Design review of a minibinder against a bacterial PhnB-like protein

An arginine projects from a helix beside an exposed strand edge, marking the site on this bacterial PhnB-like domain-containing protein. The binder is a 91-residue miniprotein. All structures and binding outcomes here are computational predictions, not experimental measurements.

Target sequence: MPKNTICLWFDKDAEAAARFYAATFPDSAVGDVTRAPGDYPDGKQGEVLVVGFTVAGIPCIGLNGGPTFKHNEAFSFQISTEDQEETDRYWNAIVGNGGQESECGWCKDKWGISWQITPRVLMDALAAGGDEAKRAFNVMMTMKKIDVAAIEAARRG

Starting design: SREELRELLARDWDYEISVTVDGVWLFAFVDEDEVEIYAEYEDPDVSDEEFAEVVADFDALIRRAKRRGEMSELVYGAKAALEEARRRRRR

In silico complex, binder last:
Amino acid sequence: MPKNTICLWFDKDAEAAARFYAATFPDSAVGDVTRAPGDYPDGKQGEVLVVGFTVAGIPCIGLNGGPTFKHNEAFSFQISTEDQEETDRYWNAIVGNGGQESECGWCKDKWGISWQITPRVLMDALAAGGDEAKRAFNVMMTMKKIDVAAIEAARRG
Amino acid sequence: SREELRELLARDWDYEISVTVDGVWLFAFVDEDEVEIYAEYEDPDVSDEEFAEVVADFDALIRRAKRRGEMSELVYGAKAALEEARRRRRR
């Protein structure tokens, strides 16, 4: 077990979520399932309690803790992409499988976890600073899914 | 084929691993009885010979980990482990 692992809260679908991530993102995996050793407020002995998984190289566990907590935008995964095709692939997988699109390259998956699908060209544009970064930022603010060609054009001015 | 991948994803497995190494997108599906490997070209410039090598190295890595009872650990380090195995092959 890695020294540092992200624990994500789920109502009851941690395994389904882990499998979705492993089928969607590279360098991902579904690992050990731990079943509840006894009853707890929102679950019963023998039900899946914890699922180990990796999302794009990040070690995680999913905890089936019941309906008490909801995810919000205060935590998100940022997935770097190389081009429009990769950007579209991840975006459409998330939004098209029970997720919801939002602004500036943000979306939520079926379980309410936030994702930023962020092409490298946008990261580079913002890191460049100055007017280039300002133009890229302004055009990004008009988008949901990031349009790579539009970011490239904004960079040039 | 993507139909084959979809069928594998529809089954229950103890472990599922997806990695991209050397331009090959690889999936392993593992339970007590089986190891199933699926692969696709991710970089179209990868030769058929290189593709077959990557797949073979991945298959060997997965089967070794299963045989040694190390799948739980491999889930958290599969990409790095395959890259290391590939470095050793190239020597």
């Amino acid at each position: 077990m890695p020294k540092n692992t992200i624990c994500l809260w789920f109502d009851k679908d941690a395994e389904a979520a882990a499998r979705f991530y492993a089928a969607t993102f590279p360098d991902s995996a579904v690992g050990d399932v731990t079943r509840a050793p006894g009853d707890y407020p929102d679950g019963k002995q023998g039900e899946v309690l914890v699922v180990g998984f990796t999302v794009a190289g990040i070690p995680c566990i999913g905890l089936n803790g019941g309906p008490t907590f909801k995810h919000n935008e205060a935590f998100s995964f940022q997935i770097s992409t190389e081009d429009q095709e990769e950007t579209d692939r991840y975006w459409n997988a998330i939004v098209g499988n029970g997720g919801q699109e939002s602004e500036c390259g943000w979306c939520k998956d079926k379980w309410g976890i936030s994702w930023q699908i962020t092409p490298r060209v946008l990261m580079d544009a913002l890191a460049a600073g100055g007017d280039e970064a300002k133009r890229a930022f302004n055009v990004m603010m008009t988008m949901k899914k990031i349009d790579v060609a539009a970011i490239e054009a904004a960079r040039r001015g | 084929s993507r139909e084959e991948l979809r069928e594998l994803l529809a089954r229950d497995w103890d472990y599922e691993i997806s990695v991209t190494v050397d331009g090959v997108w690889l999936f392993a599906f593992v339970d007590e009885d089986e190891v199933e490997i699926y692969a696709e070209y991710e970089d179209p410039d990868v030769s058929d010979e290189e593709f077959a090598e990557v797949v073979a190295d991945f298959d060997a890595l997965i089967r070794r980990a299963k045989r040694r009872g190390e799948m739980s650990e491999l889930v958290y380090g599969a990409k790095a482990a395959l890259e290391e195995a590939r470095r050793r092959r190239r020597r």

The binder's first strand pairs with the target's edge from D27 to V30. Its first helix and the following loop meet target R19, while its third helix lies across the target's sheet. The starting design is the current lead until a candidate outranks it.

Y76->M, in the third helix, ranks far worse. The tyrosine rests against target M1, P2 and P59 and hydrogen-bonds to the C60 backbone, whereas the methionine version has no reliable placement on the target. A flexible chain probably cannot replace the broad ring and its hydroxyl.

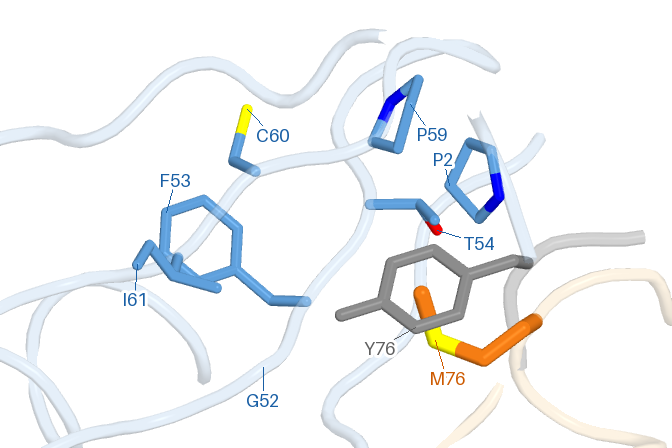
Y76->M near target P2, P59 and C60, with the old side chain gray, the new one orange and target residues blue. These views use one predicted model apiece and draw its polar contacts as dashes; the text follows the consensus of the predictions, so the two can differ.

Y15->Q, in the first strand, is a large predicted loss. The tyrosine covers target G31 and hydrogen-bonds to D32; with glutamine, the model finds no convincing complex. Glycine leaves backbone exposed, which a flat ring may cover especially well.

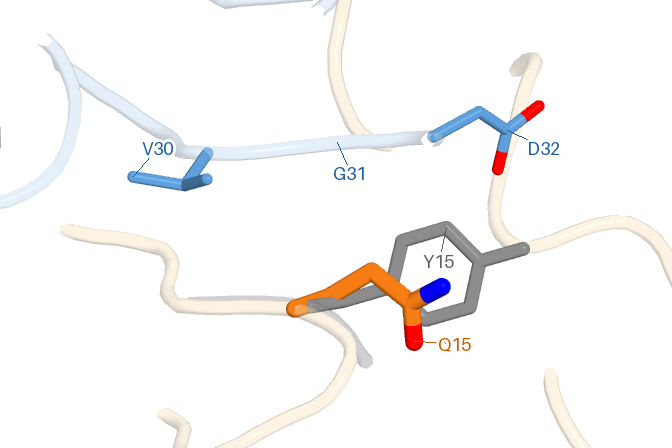
Y15->Q beside target V30, G31 and D32.

L9->F, in the first helix, is computed to be unfavorable. Leucine touches target A23, and its backbone hydrogen-bonds to R19. Phenylalanine reaches both A22 and A23, and binder W25 meets target F25, but the hydrogen bond goes. The ring may shift the helix out of its preferred fit.

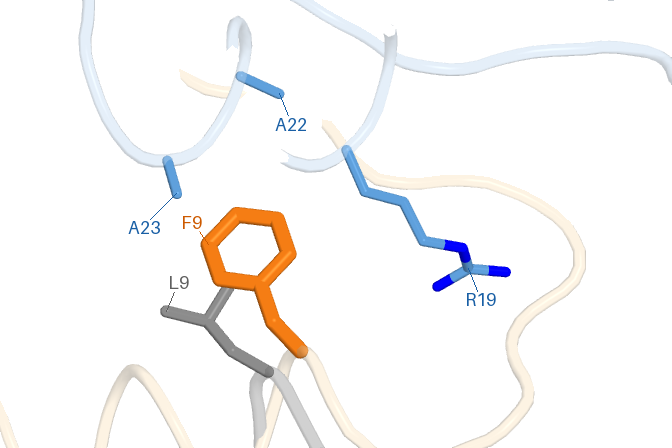
L9->F facing target R19, A22 and A23.

E16->M, in the first strand, ranks better and becomes the current lead. Methionine gives up the salt bridge to target R19 but still lies against R19 and V30 and keeps the backbone pairing with V30. Binder F27 gains contact with target A22, while binder L9 loses its hydrogen bond. A nonpolar chain plausibly suits the space between a valine and the arginine's hydrocarbon stem.

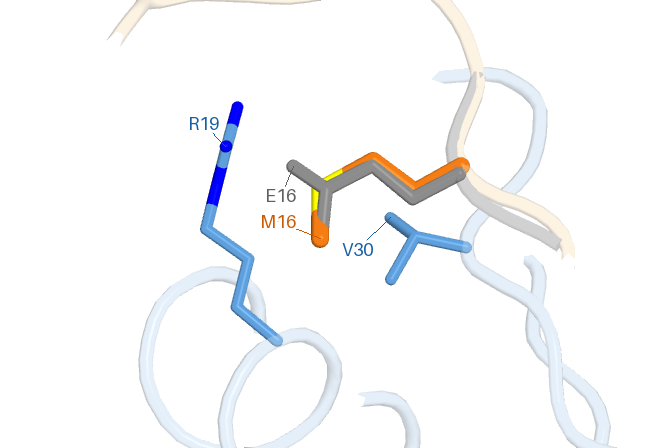
E16->M with target R19 and V30.

D12->E with D59->M leaves the ranking essentially unchanged and is not kept. In the loop, binder D12 forms a salt bridge with target R19, close to the like charge of target E15; the longer glutamate only grazes R19. Binder position 59, in the second helix, has no lasting target contact with either residue.

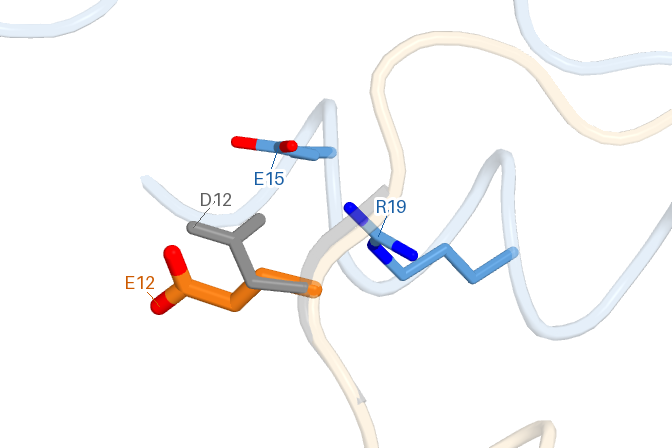
D12->E near target E15 and R19.

S1->G with E73->R is a predicted gain, and both edits enter the current lead. Neither the N-terminus nor position 73 in the third helix contacts the target consistently, before or after. Binder V75 trades target A29 and V30 for F53, but the contacts give no clear explanation, and neither edit can be credited alone.

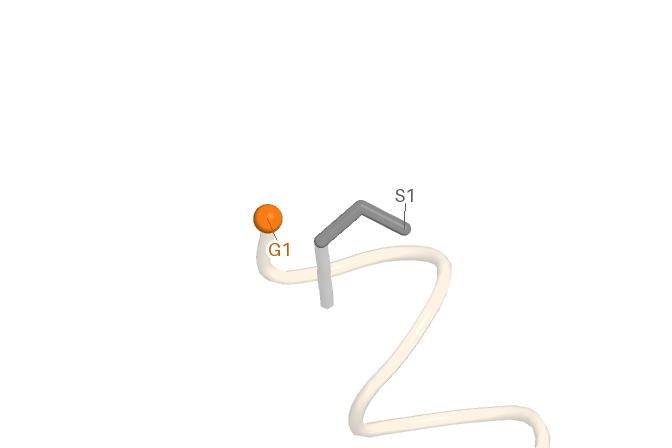
S1->G, with no target residue close enough to draw.

K79->N, in the third helix, is computed to be strongly unfavorable. Asparagine still touches target D27, but a neutral hydrogen bond replaces the lysine's salt bridge, and binder V75 returns to its earlier contacts. The acidic D27 appears to need a long, positively charged partner.

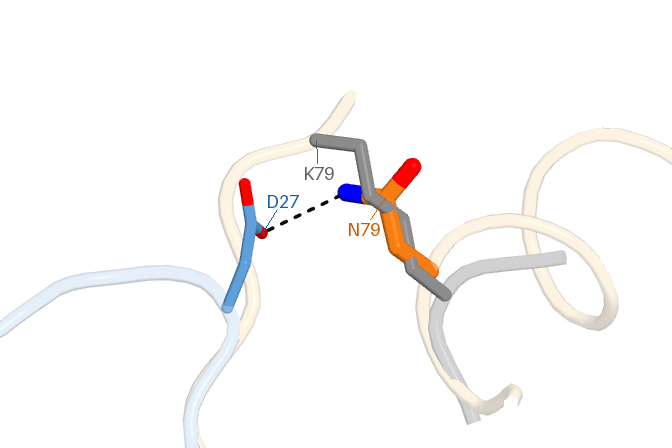
K79->N opposite target D27.

S18->N, in the first strand, is computed to be favorable and is carried forward. Backbone pairing with target D27 and S28 persists, and the amide adds hydrogen bonds to the backbone of A22 and F25. It likely satisfies groups at the end of the target helix that serine cannot reach. The gain comes even though binder Y15 loses its bond to D32 and binder I17 leaves A29.

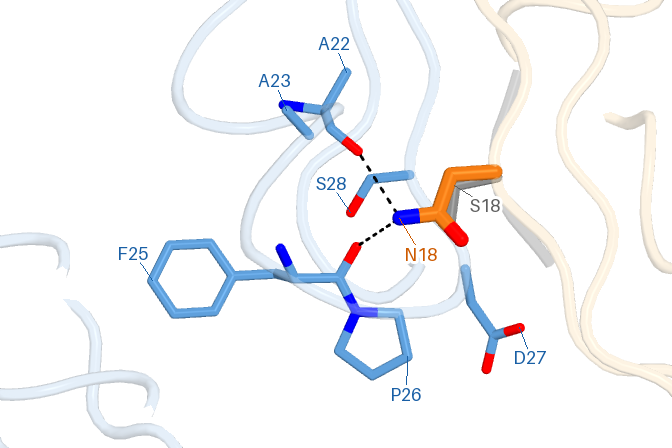
S18->N beside target A22, F25, D27 and S28.

A10->E, in the first helix, ranks worse. Neither residue engages the target steadily. Binder T20 loses its backbone bond to D27, V75 leaves F53 and Y76 leaves G52, while binder Y15 regains D32 and V75 regains A29. Any effect seems indirect.

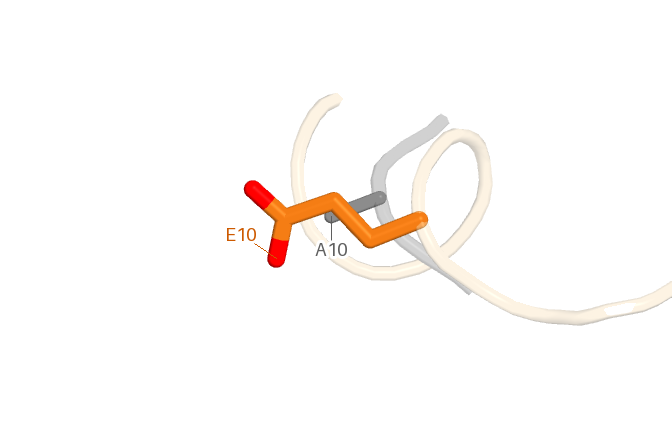
A10->E, with no target residue within drawing range.

D12->E with N18->S gives a predicted loss. The glutamate drops out of contact with target R19, and serine keeps the strand pairing but forfeits the bonds to A22 and F25. Binder Y15 and I17 recover their earlier contacts. Either edit could contribute to the loss.

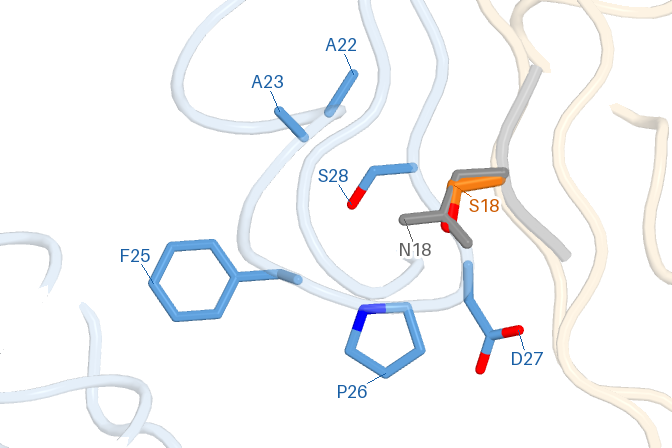
N18->S beside target A22, F25, D27 and S28.

D14->H, in the first strand, is computed to be unfavorable. Aspartate only brushes target R19 and V30 through D32, and histidine brushes just V30 and G31. The surrounding contacts shift much as with A10->E, including the lost bond from binder T20. Removing a negative charge near R19 may matter, though such faint contacts leave the cause open.

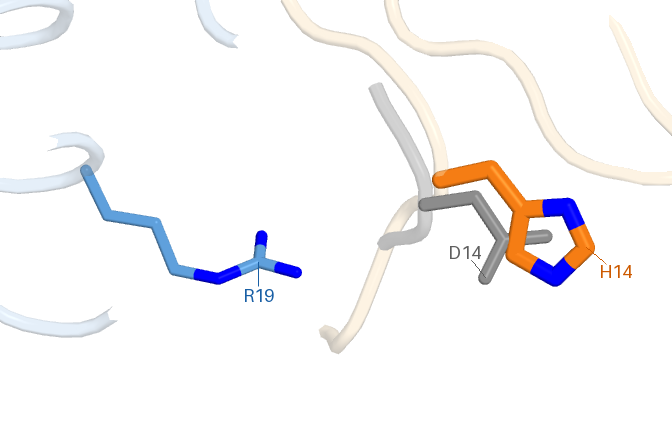
D14->H near target R19.

D12->E by itself ranks worse. The salt bridge to target R19 again fades to a marginal contact, suggesting that the shorter aspartate positions its charge better. Since the same edit was tolerated alongside D59->M on an earlier lead, its cost seems to depend on context.

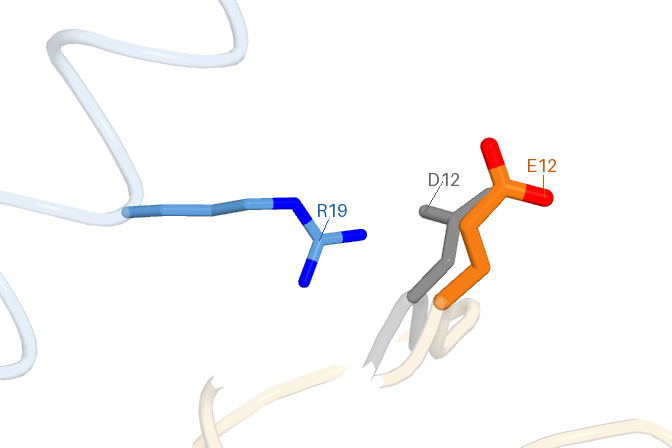
D12->E near target R19.

With A80->E, in the third helix, comes a predicted gain, and this candidate becomes the current lead. Position 80 has no persistent target contact in either form, and the only addition is binder I17 settling back against A29. The contacts do not show why a glutamate here helps.

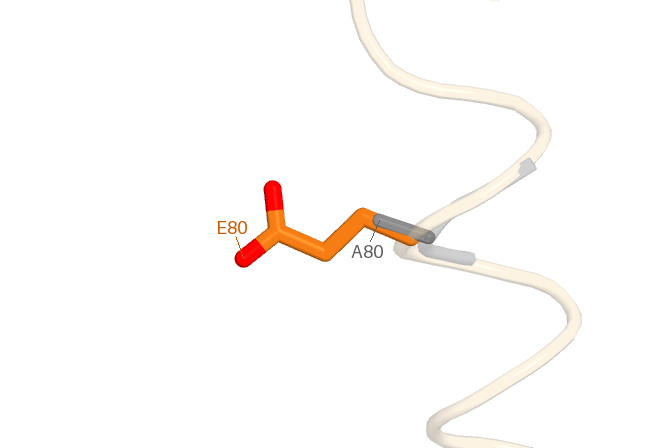
A80->E, with no target residue near enough to draw.

Y15->L with K79->R is a predicted loss. Leucine only skims target V30 and G31, where tyrosine covered G31, while arginine preserves the salt bridge to D27. Binder M16 gains A22 and A23 and Y76 gains F53, but T20 loses its bond to D27. The missing ring is the likelier cause, in keeping with Y15->Q, although the edits are not separated.

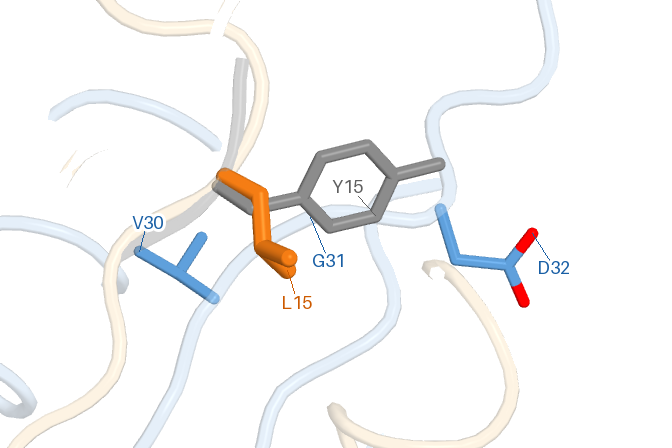
Y15->L beside target V30, G31 and D32.

V19->R with Y76->D ranks far worse, and no dependable complex is modelled. Binder V19, in the first strand, has only a glancing contact with target D27, whereas Y76 spans M1, P2, G52 and P59 and bonds to C60. A short acid is a poor match for that largely nonpolar patch. This agrees with Y76->M, but the arginine may also contribute.

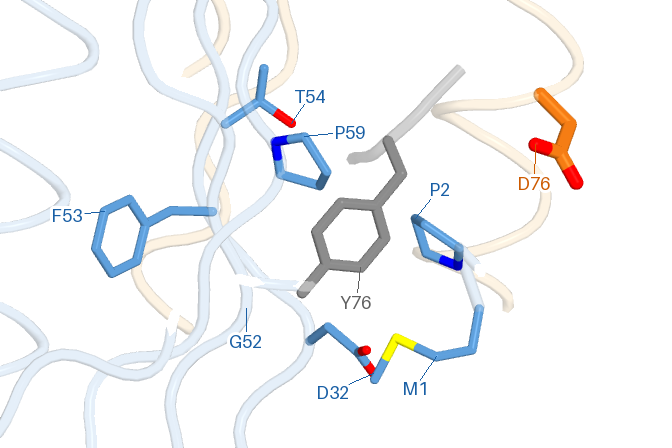
Y76->D laid onto the earlier design's pose, near target M1, P2, G52 and P59.

W13->Y, in the loop, is computed to be about neutral and is not adopted. The backbone hydrogen bond to target R19 remains, and the new ring also rests on that arginine. Binder M16 moves from R19 to A22 and A23, while binder I17 and F27 lose contacts, so the changes may cancel.

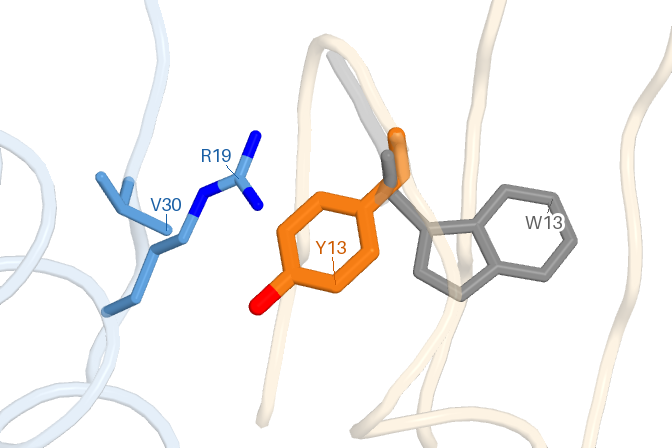
W13->Y with target R19 and V30.

The best design carries S1->G, E16->M, S18->N, E73->R and A80->E. It ranks far better than the start, with a confidently predicted interface.

Final design: GREELRELLARDWDYMINVTVDGVWLFAFVDEDEVEIYAEYEDPDVSDEEFAEVVADFDALIRRAKRRGEMSRLVYGAKEALEEARRRRRR

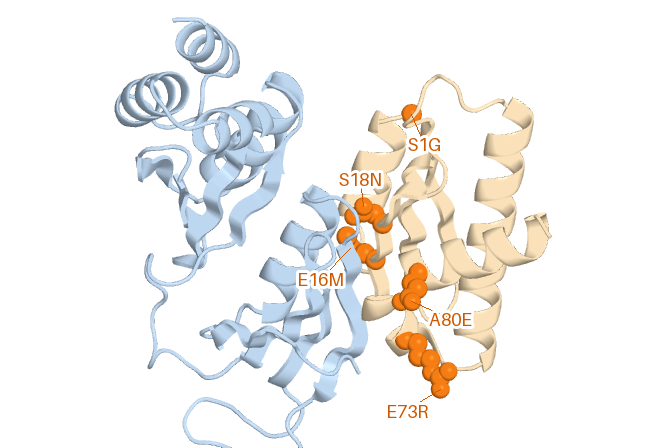
The whole final complex, with the target pale blue, the binder pale orange and side chains that differ from the start as orange spheres.

The predictions favor a binder strand paired along target D27 to V30, supported by two tyrosines: binder Y15 over target G31, and binder Y76 on the M1, P2, G52 and P59 patch with a bond to C60. They favor a positive charge at binder position 79 for target D27, an asparagine at 18 for the backbone of A22 and F25, and a methionine at 16 against R19 and V30. Around target R19 and A23, they favor keeping binder L9, D12 and D14, while position 13 accepts tryptophan or tyrosine. Binder G1 and R73, as a pair, and E80 are predicted to help for reasons that remain unclear.

The models argue most strongly against replacing either tyrosine with a nonaromatic residue or putting a short neutral side chain at binder position 79. They also disfavor a bulky ring at 9 and a glutamate at 10.